The starting design is a 122-residue nanobody directed at a nucleoside deaminase from Haloprofundus. Every structure here is computed, and every effect on binding is a model's assessment of the interface rather than a measurement.

Target: MSSPNFDDFDHESHIREAFALAREAAGRGDRPFGSVLVRDDDIVEADSNRVVTENDIRRHPELHLAYRACREYDSAERAEMVMYTSTEPCPMCAGGMTSAGFGRVVYSVGGDEISEFTGSGPSVRSAEILDGTTSVVGPVLNDEGREIHREFDW

Starting nanobody: QVQLQESGGGSVQPGGSLTLSCAASGYTSNIFRMGWFRQAPGKENEGVAAIRAVSGKTTYADSVKGRFTISRDNAKDTVYLRMNSLKPEDTAIYYCASLSYDSDSSRVKDYWGQGTQVTVSS

A model of the two together, with the target as the first chain:
Amino acid sequence: MSSPNFDDFDHESHIREAFALAREAAGRGDRPFGSVLVRDDDIVEADSNRVVTENDIRRHPELHLAYRACREYDSAERAEMVMYTSTEPCPMCAGGMTSAGFGRVVYSVGGDEISEFTGSGPSVRSAEILDGTTSVVGPVLNDEGREIHREFDW
Amino acid sequence: QVQLQESGGGSVQPGGSLTLSCAASGYTSNIFRMGWFRQAPGKENEGVAAIRAVSGKTTYADSVKGRFTISRDNAKDTVYLRMNSLKPEDTAIYYCASLSYDSDSSRVKDYWGQGTQVTVSS
Repeated sequence: MSSPNFDDFDHESHIREAFALAREAAGRGDRPFGSVLVRDDDIVEADSNRVVTENDIRRHPELHLAYRACREYDSAERAEMVMYTSTEPCPMCAGGMTSAGFGRVVYSVGGDEISEFTGSGPSVRSAEILDGTTSVVGPVLNDEGREIHREFDW
Repeated sequence: QVQLQESGGGSVQPGGSLTLSCAASGYTSNIFRMGWFRQAPGKENEGVAAIRAVSGKTTYADSVKGRFTISRDNAKDTVYLRMNSLKPEDTAIYYCASLSYDSDSSRVKDYWGQGTQVTVSS
């Protein structure tokens, strides 16, 4: 039977939930990144960055969700999911996501913009890594996403 | 740990109105949506109405559309279900539910209240 049409999902609502998770991470002392996985237009998984507070470079929310999804969902289920994320997955996370096989990832703040806040950014964009596996869409609500980084003491 | 407390149930005659409320407490940040389900005697749980926390988008079961209104009080983490033009078939236990991010487990969870009875009879 056919999968749901991703274009019909409430993209802006889901991106704003990723923003809320990014702010939660910042309030805890982590960097301001948040992500959700959505299936049938409903959130099924969520995470916020925990790299600093857990001292674990694997705790980017995108990579952690890819890891959990591979353990808890089969490949057909994962192909029906869209990841909504506050910032475009870095190369580490995009690499892990190739194993997860999500149908789409939607981001707010692009990797090409992050150096403006952090002083450095990736030379490889997620769409290059995910080509043929996961479609990459963005930016969505870019001004709102950028405000999270302006609020954060980088 | 989100805890949900319903109130406002009771008995009314057909055509009457009631407003249910549900107060969320505990870790209430990152509630993705809140809503109401109901269970009539001998029937399965039925989704009644839901409101997304961030966007405010509402959804309703066809059987209640136009008669029930869900709203949220941003200041108090409380949702309301205003029920107008009540019918005997609306008789049920009404449960508040939330879909929330649990920071301690890093998991999305459903949380449920204990339910409040609504009875519509002449």

Residues are numbered sequentially along each chain, not by an antibody scheme. The nanobody lies across a target helix and a neighboring, largely acidic strand region. In CDR1, Phe32 rests on target Glu17, Ile43 and Ala46, while Arg33 pairs with target Asp42. In CDR2, Arg52 reaches target Asp10 and Asp41, and Val54 leans on the helix. CDR3 runs from the helix across the strand to target Arg50, Arg68 and Glu72. Each mutant is compared with the baseline, the best design so far.

## Mutant 1: positions 52 and 108

Changing Arg52 to Gln and Val108 to Lys is predicted to diminish binding sharply. Arg52 forms salt bridges with target Asp10 and Asp41, which neutral glutamine cannot do. Val108 sits against target Val44, Glu45 and Ala46, where a long, charged lysine may fit poorly. The model cannot place the mutant reliably, and either mutation could be responsible.

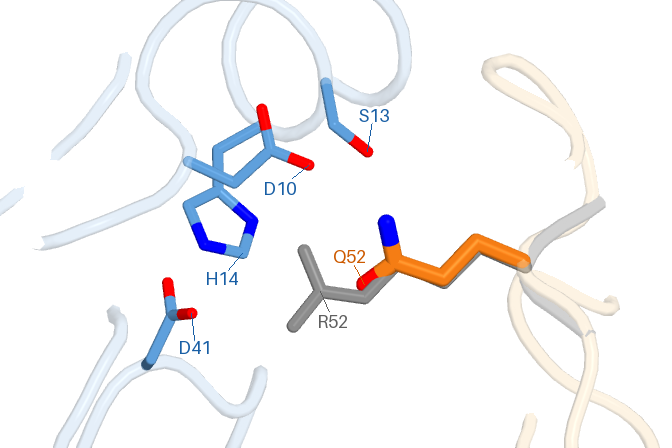
Arg52 to Gln, overlaid on the baseline pose near target Asp10 and Asp41, with the old side chain gray, the new one orange and target residues blue. These views use one predicted model apiece and draw its polar contacts as dashes; the description keeps to bonds found in a majority of the models.

## Mutant 2: positions 55 and 101

With Ser55 to Thr and Tyr101 to Pro, predicted binding is reduced. Thr55 settles against target Ser13 and Arg16, improving on serine's glancing contact. However, CDR3's Tyr101 covers target Leu21, Ala46 and Asp47 and hydrogen-bonds to Asp47 and Arg50, whereas proline holds no lasting contact. Nearby binder hydrogen bonds also rearrange. Losing the tyrosine probably outweighs any gain.

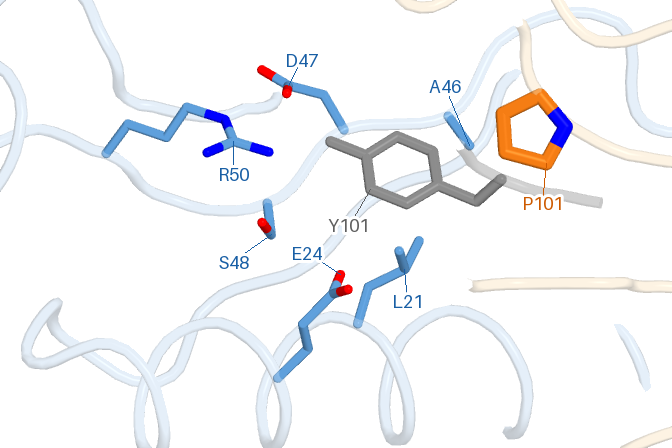
Tyr101 to Pro, with target Leu21, Ala46, Asp47 and Arg50.

## Mutant 3: positions 55 and 101

A mutant combining Ser55 to Arg and Tyr101 to Met is far less likely to bind, by the model. No dependable pose emerges. Methionine is hydrophobic but lacks tyrosine's ring and hydroxyl, and arginine may crowd a spot that serine only grazes.

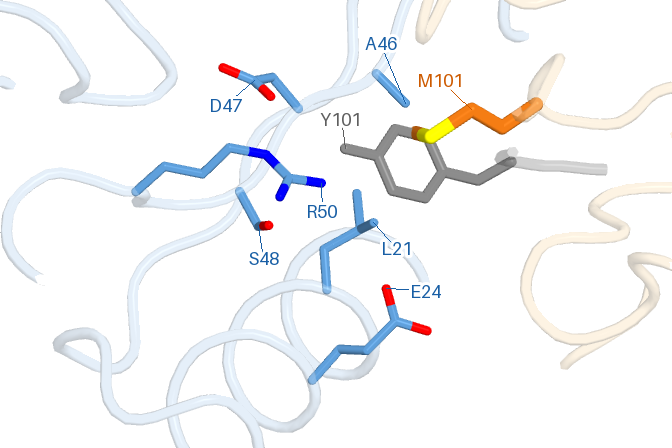
Tyr101 to Met, with target Leu21, Ala46, Asp47 and Arg50.

## Mutant 4: positions 30 and 106

Asn30 to Leu, together with Ser106 to Gln, comes out ahead in the prediction. In CDR1, asparagine only brushes the target helix, while leucine packs against its Ala20 and Leu21, a natural hydrophobic match. Gln106 trades serine's hydrogen bond to target Arg50 for packing there and bonds to target Glu54 and Arg59, although binder Tyr101 lets go of target Asp47. Both mutations enter the baseline.

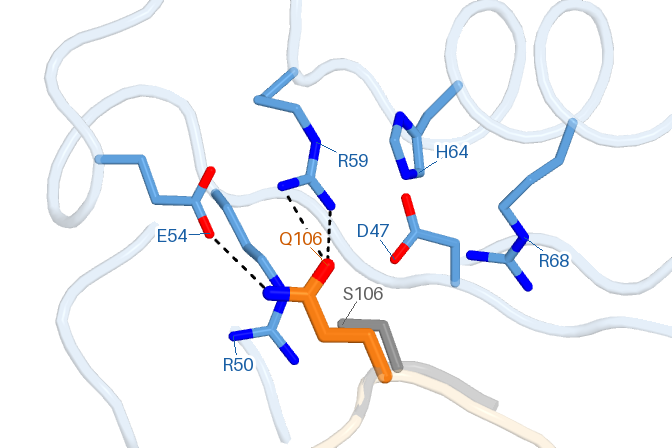
Ser106 to Gln, with target Arg50, Glu54, Arg59 and Arg68.

## Mutant 5: positions 53 and 106

Next, Ala53 to Val and the reversion of Gln106 to Ser are predicted to boost binding. Ser106 regains its hydrogen bond to target Arg50, and binder Tyr101 recovers target Asp47. Neither alanine nor valine at CDR2 position 53 touches the target steadily, so the contacts reveal no role for that mutation. The result hints that Leu30 drove the previous gain. The baseline now carries Leu30 and Val53.

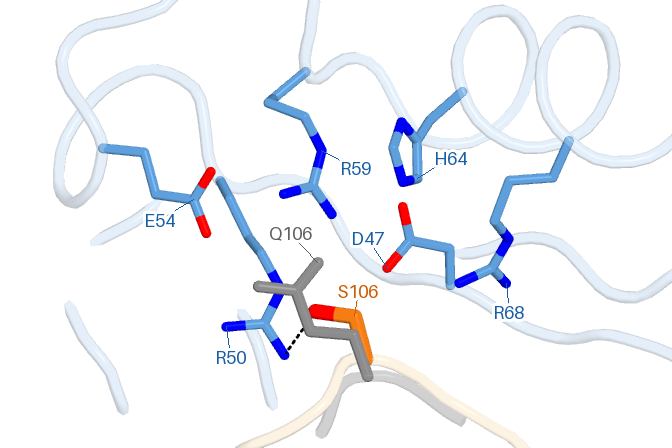
Gln106 to Ser, with target Asp47, Arg50, Glu54 and Arg59.

## Mutant 6: positions 30 and 100

Leu30 to Ile with Ser100 to Glu leaves predicted binding essentially unchanged. Isoleucine covers target Ala20, Leu21 and Glu24 just as leucine does, and CDR3 position 100 stays out of steady contact. Binder Ser55 picks up target Ser13, to no evident benefit. The baseline stands.

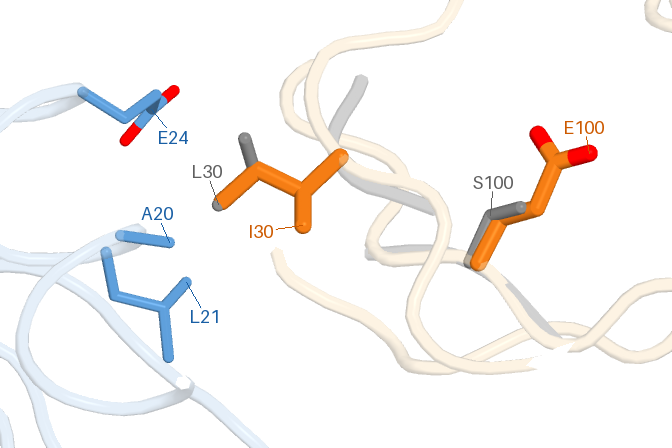
Leu30 to Ile and Ser100 to Glu, with target Ala20, Leu21 and Glu24.

## Mutant 7: positions 103 and 107

Mutating both Ser103 and Arg107 to Asp gives a design that is far inferior by the score. Ser103 hydrogen-bonds to target Glu24 and Arg50, and Arg107 forms salt bridges with target Glu45 and Glu72. The mutant has no trustworthy pose, plausibly because both aspartates would face target glutamates and be repelled.

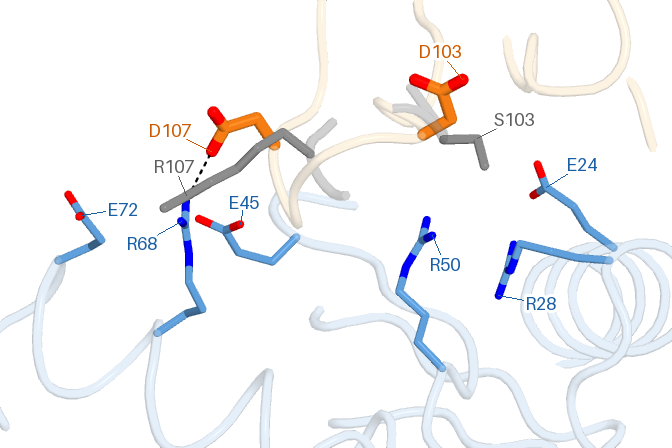
Arg107 to Asp and Ser103 to Asp, with target Glu24, Glu45, Arg50 and Glu72.

## Mutant 8: positions 30 and 33

Predicted binding is greatly reduced by Leu30 to Asp plus Arg33 to Val. Asp30 gives up the packing on the helix and brings a negative charge near target Glu24. Val33 cannot replace the salt bridge to target Asp42 and makes no stable contact. Both losses may contribute.

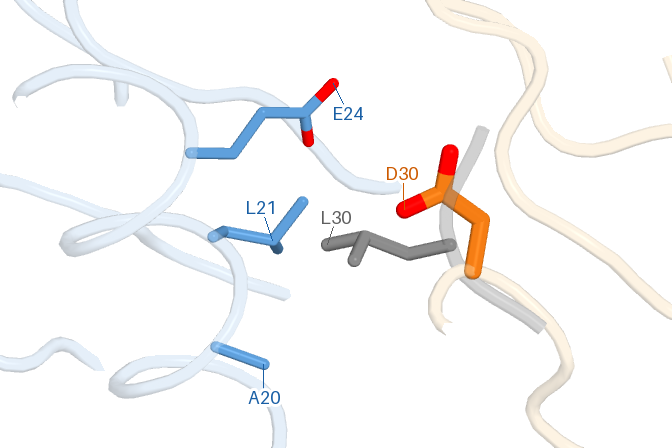
Leu30 to Asp, with target Ala20, Leu21 and Glu24.

## Mutant 9: positions 30 and 52

Leu30 to Ile, now paired with Arg52 to Lys, is more likely to bind, by the model. Ile30 stays on target Ala20 and Leu21. Lys52 keeps the salt bridge and backbone hydrogen bond that the baseline's arginine makes to target Asp41, and adds a salt bridge to Asp42. Since Ile30 brought no gain in mutant 6, lysine is the likelier cause, though it is not tested alone. Both mutations join Val53 in the baseline.

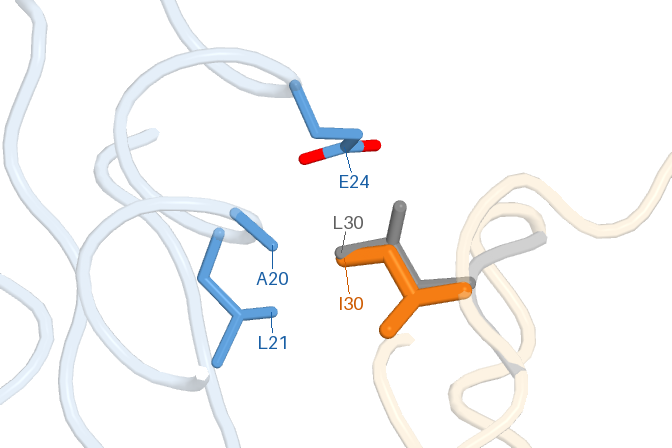
Leu30 to Ile, with target Ala20, Leu21 and Glu24.

## Mutant 10: positions 30 and 103

After Ile30 to Pro and Ser103 to Ala, predicted binding is about the same. Proline's nonpolar ring still covers target Ala20 and Leu21, and also touches Glu24. Ala103 loses the hydrogen bond to target Glu24 but retains the backbone bond to Arg50, suggesting that serine's hydroxyl is dispensable here. Neither mutation is kept.

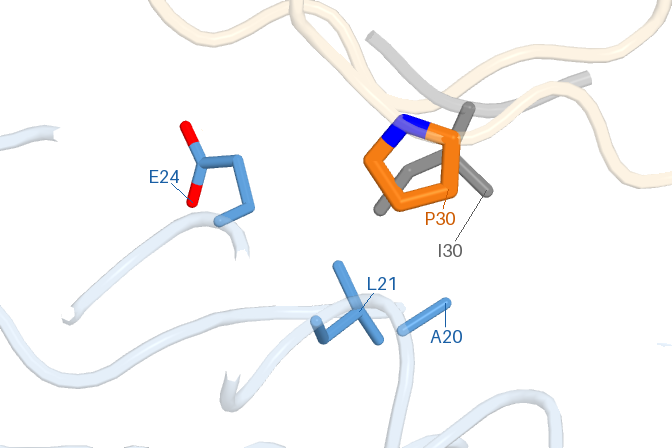
Ile30 to Pro, with target Ala20, Leu21 and Glu24.

## Mutant 11: positions 101 and 106

Tyr101 to Asp with Ser106 to Glu falls far behind in the prediction, and the model finds no convincing placement. In this baseline, Tyr101 packs on target Leu21, Ala46 and Asp47 and hydrogen-bonds to Ser48 and Arg50. Aspartate cannot supply that packing, and added negative charge may suit this acidic surface poorly, despite target Arg50 lying beside binder position 106.

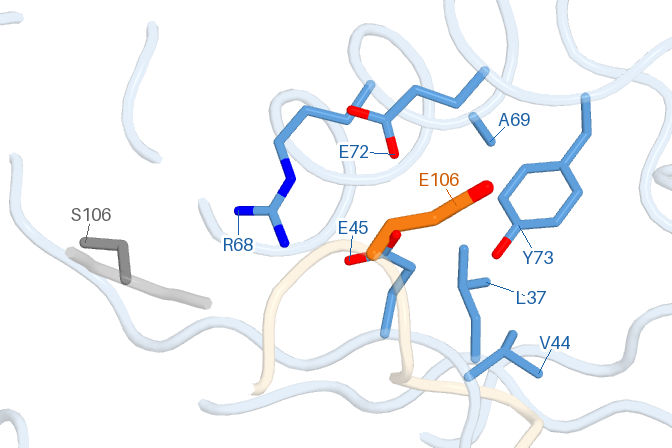
Ser106 to Glu, overlaid on the baseline pose, with target Val44, Glu45, Arg68 and Glu72.

## Mutant 12: positions 32 and 33

Turning both Phe32 and Arg33 into Tyr is predicted to diminish binding severely. Tyr32 keeps target Glu17 and Ile43 but loses Ala46, perhaps because its hydroxyl is hard to accommodate. Tyr33 packs against and hydrogen-bonds to target Asp42, but without the charge pairing. Binder Tyr101 also loses target Asp47 and Ser48.

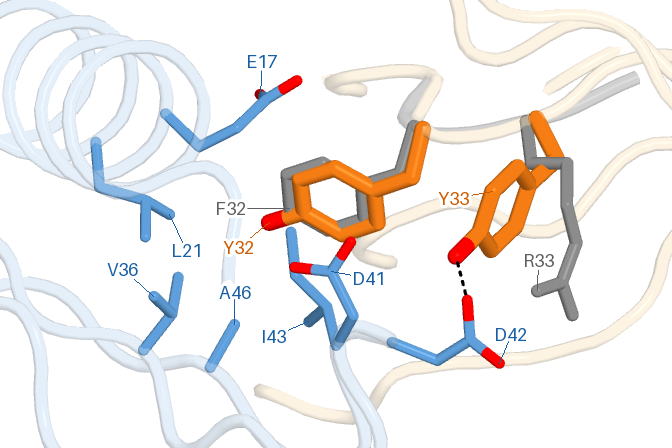
Phe32 to Tyr and Arg33 to Tyr, with target Glu17, Asp42, Ile43 and Ala46.

## Mutant 13: positions 103 and 107

The pair Ser103 to Leu and Arg107 to Glu is markedly inferior by the score. Leu103 rests on target Glu24 instead of hydrogen-bonding to it. Glu107 forfeits the salt bridges to target Glu45 and Glu72 and merely grazes Arg68. This charge reversal is probably the larger cost.

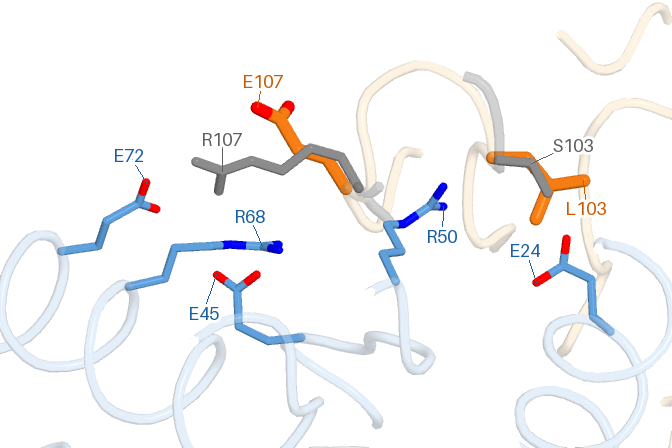
Ser103 to Leu and Arg107 to Glu, with target Glu24, Glu45, Arg68 and Glu72.

## Mutant 14: positions 103 and 106

Ser103 to Arg with Ser106 to Tyr comes out behind in the prediction. Arg103 gains a salt bridge to target Glu24 but sits near the like charges of Arg28 and Arg50. Tyr106 packs on target Arg50 and Arg59 and bonds to Glu54, giving up serine's hydrogen bond to Arg50. Repulsion or crowding may outweigh the added contacts.

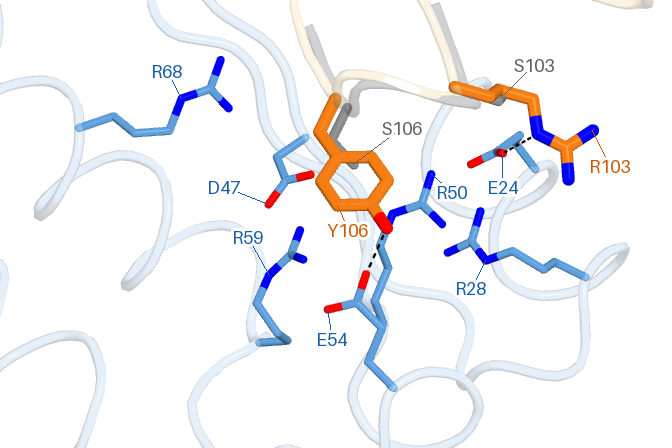
Ser106 to Tyr and Ser103 to Arg, with target Glu24, Arg28, Arg50, Glu54 and Arg59.

## Mutant 15: positions 101 and 103

With Tyr101 to Ser and Ser103 to Asp, the nanobody is much less likely to bind, by the model. Its position becomes uncertain. Serine keeps a hydroxyl but is presumably too short to stand in for tyrosine, and aspartate would again face target Glu24.

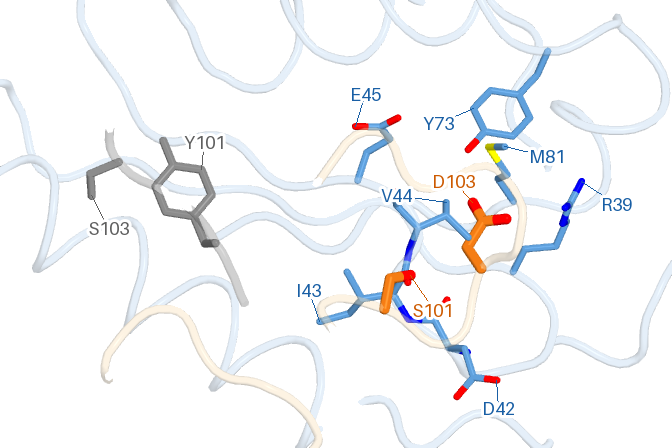
Tyr101 to Ser and Ser103 to Asp, overlaid on the baseline pose, with target Asp42, Ile43, Val44 and Glu45.

## Mutant 16: positions 106 and 107

Ser106 to Gln and Arg107 to Trp leave predicted binding greatly reduced, with no reliable pose. Gln106 was compatible with the interface in mutant 4, so suspicion falls on tryptophan, which is bulky and cannot form salt bridges with target Glu45 and Glu72.

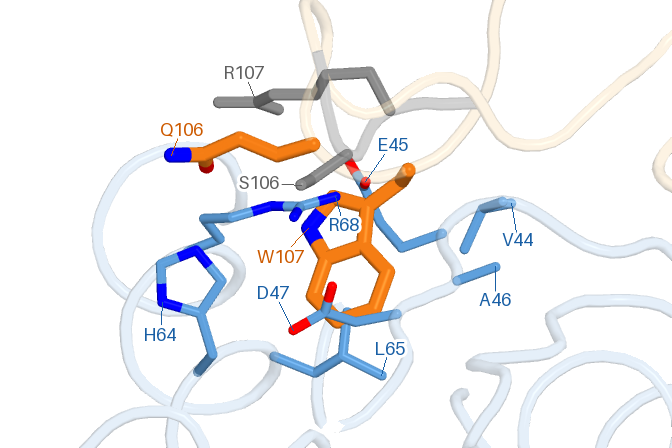
Arg107 to Trp and Ser106 to Gln, overlaid on the baseline pose, with target Glu45, Ala46, Asp47 and Arg68.

## The resulting design and its target

The best design overall is mutant 9, which differs from the start by Asn30 to Ile, Arg52 to Lys and Ala53 to Val. Its predicted binding is greatly improved over the start, and the model is confident in its interface.

Final nanobody: QVQLQESGGGSVQPGGSLTLSCAASGYTSIIFRMGWFRQAPGKENEGVAAIKVVSGKTTYADSVKGRFTISRDNAKDTVYLRMNSLKPEDTAIYYCASLSYDSDSSRVKDYWGQGTQVTVSS

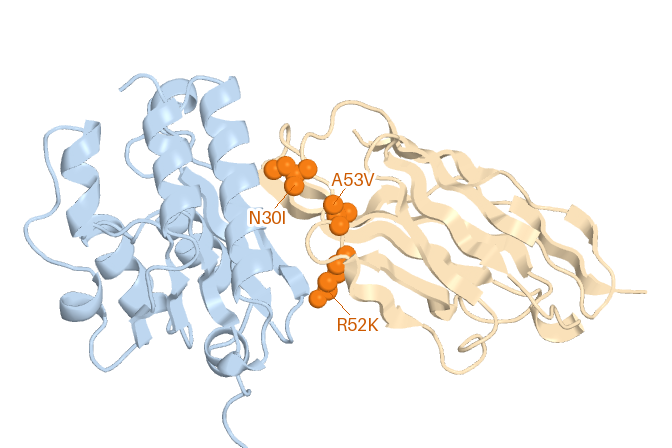
The final complex, with the target pale blue, the nanobody pale orange and side chains that differ from the start as orange spheres.

Because the mutations come in pairs, the lessons for single positions are inferences. The predictions favor positive side chains facing the target's acidic groups: binder Arg33 at Asp42, Lys52 at Asp41 and Asp42, and Arg107 at Glu45 and Glu72. Between these, they favor a nonpolar residue at binder position 30 against target Ala20 and Leu21, along with retaining Phe32, Val108 and especially Tyr101, whose ring and hydroxyl both engage the target. Small residues suit binder positions 103 and 106, beside target Arg50.

The changes to avoid, by these predictions, are acidic residues near the target's carboxylates, loss of positive charge at binder positions 33, 52 or 107, replacement of Tyr101, and bulky side chains at 103 and 106 together.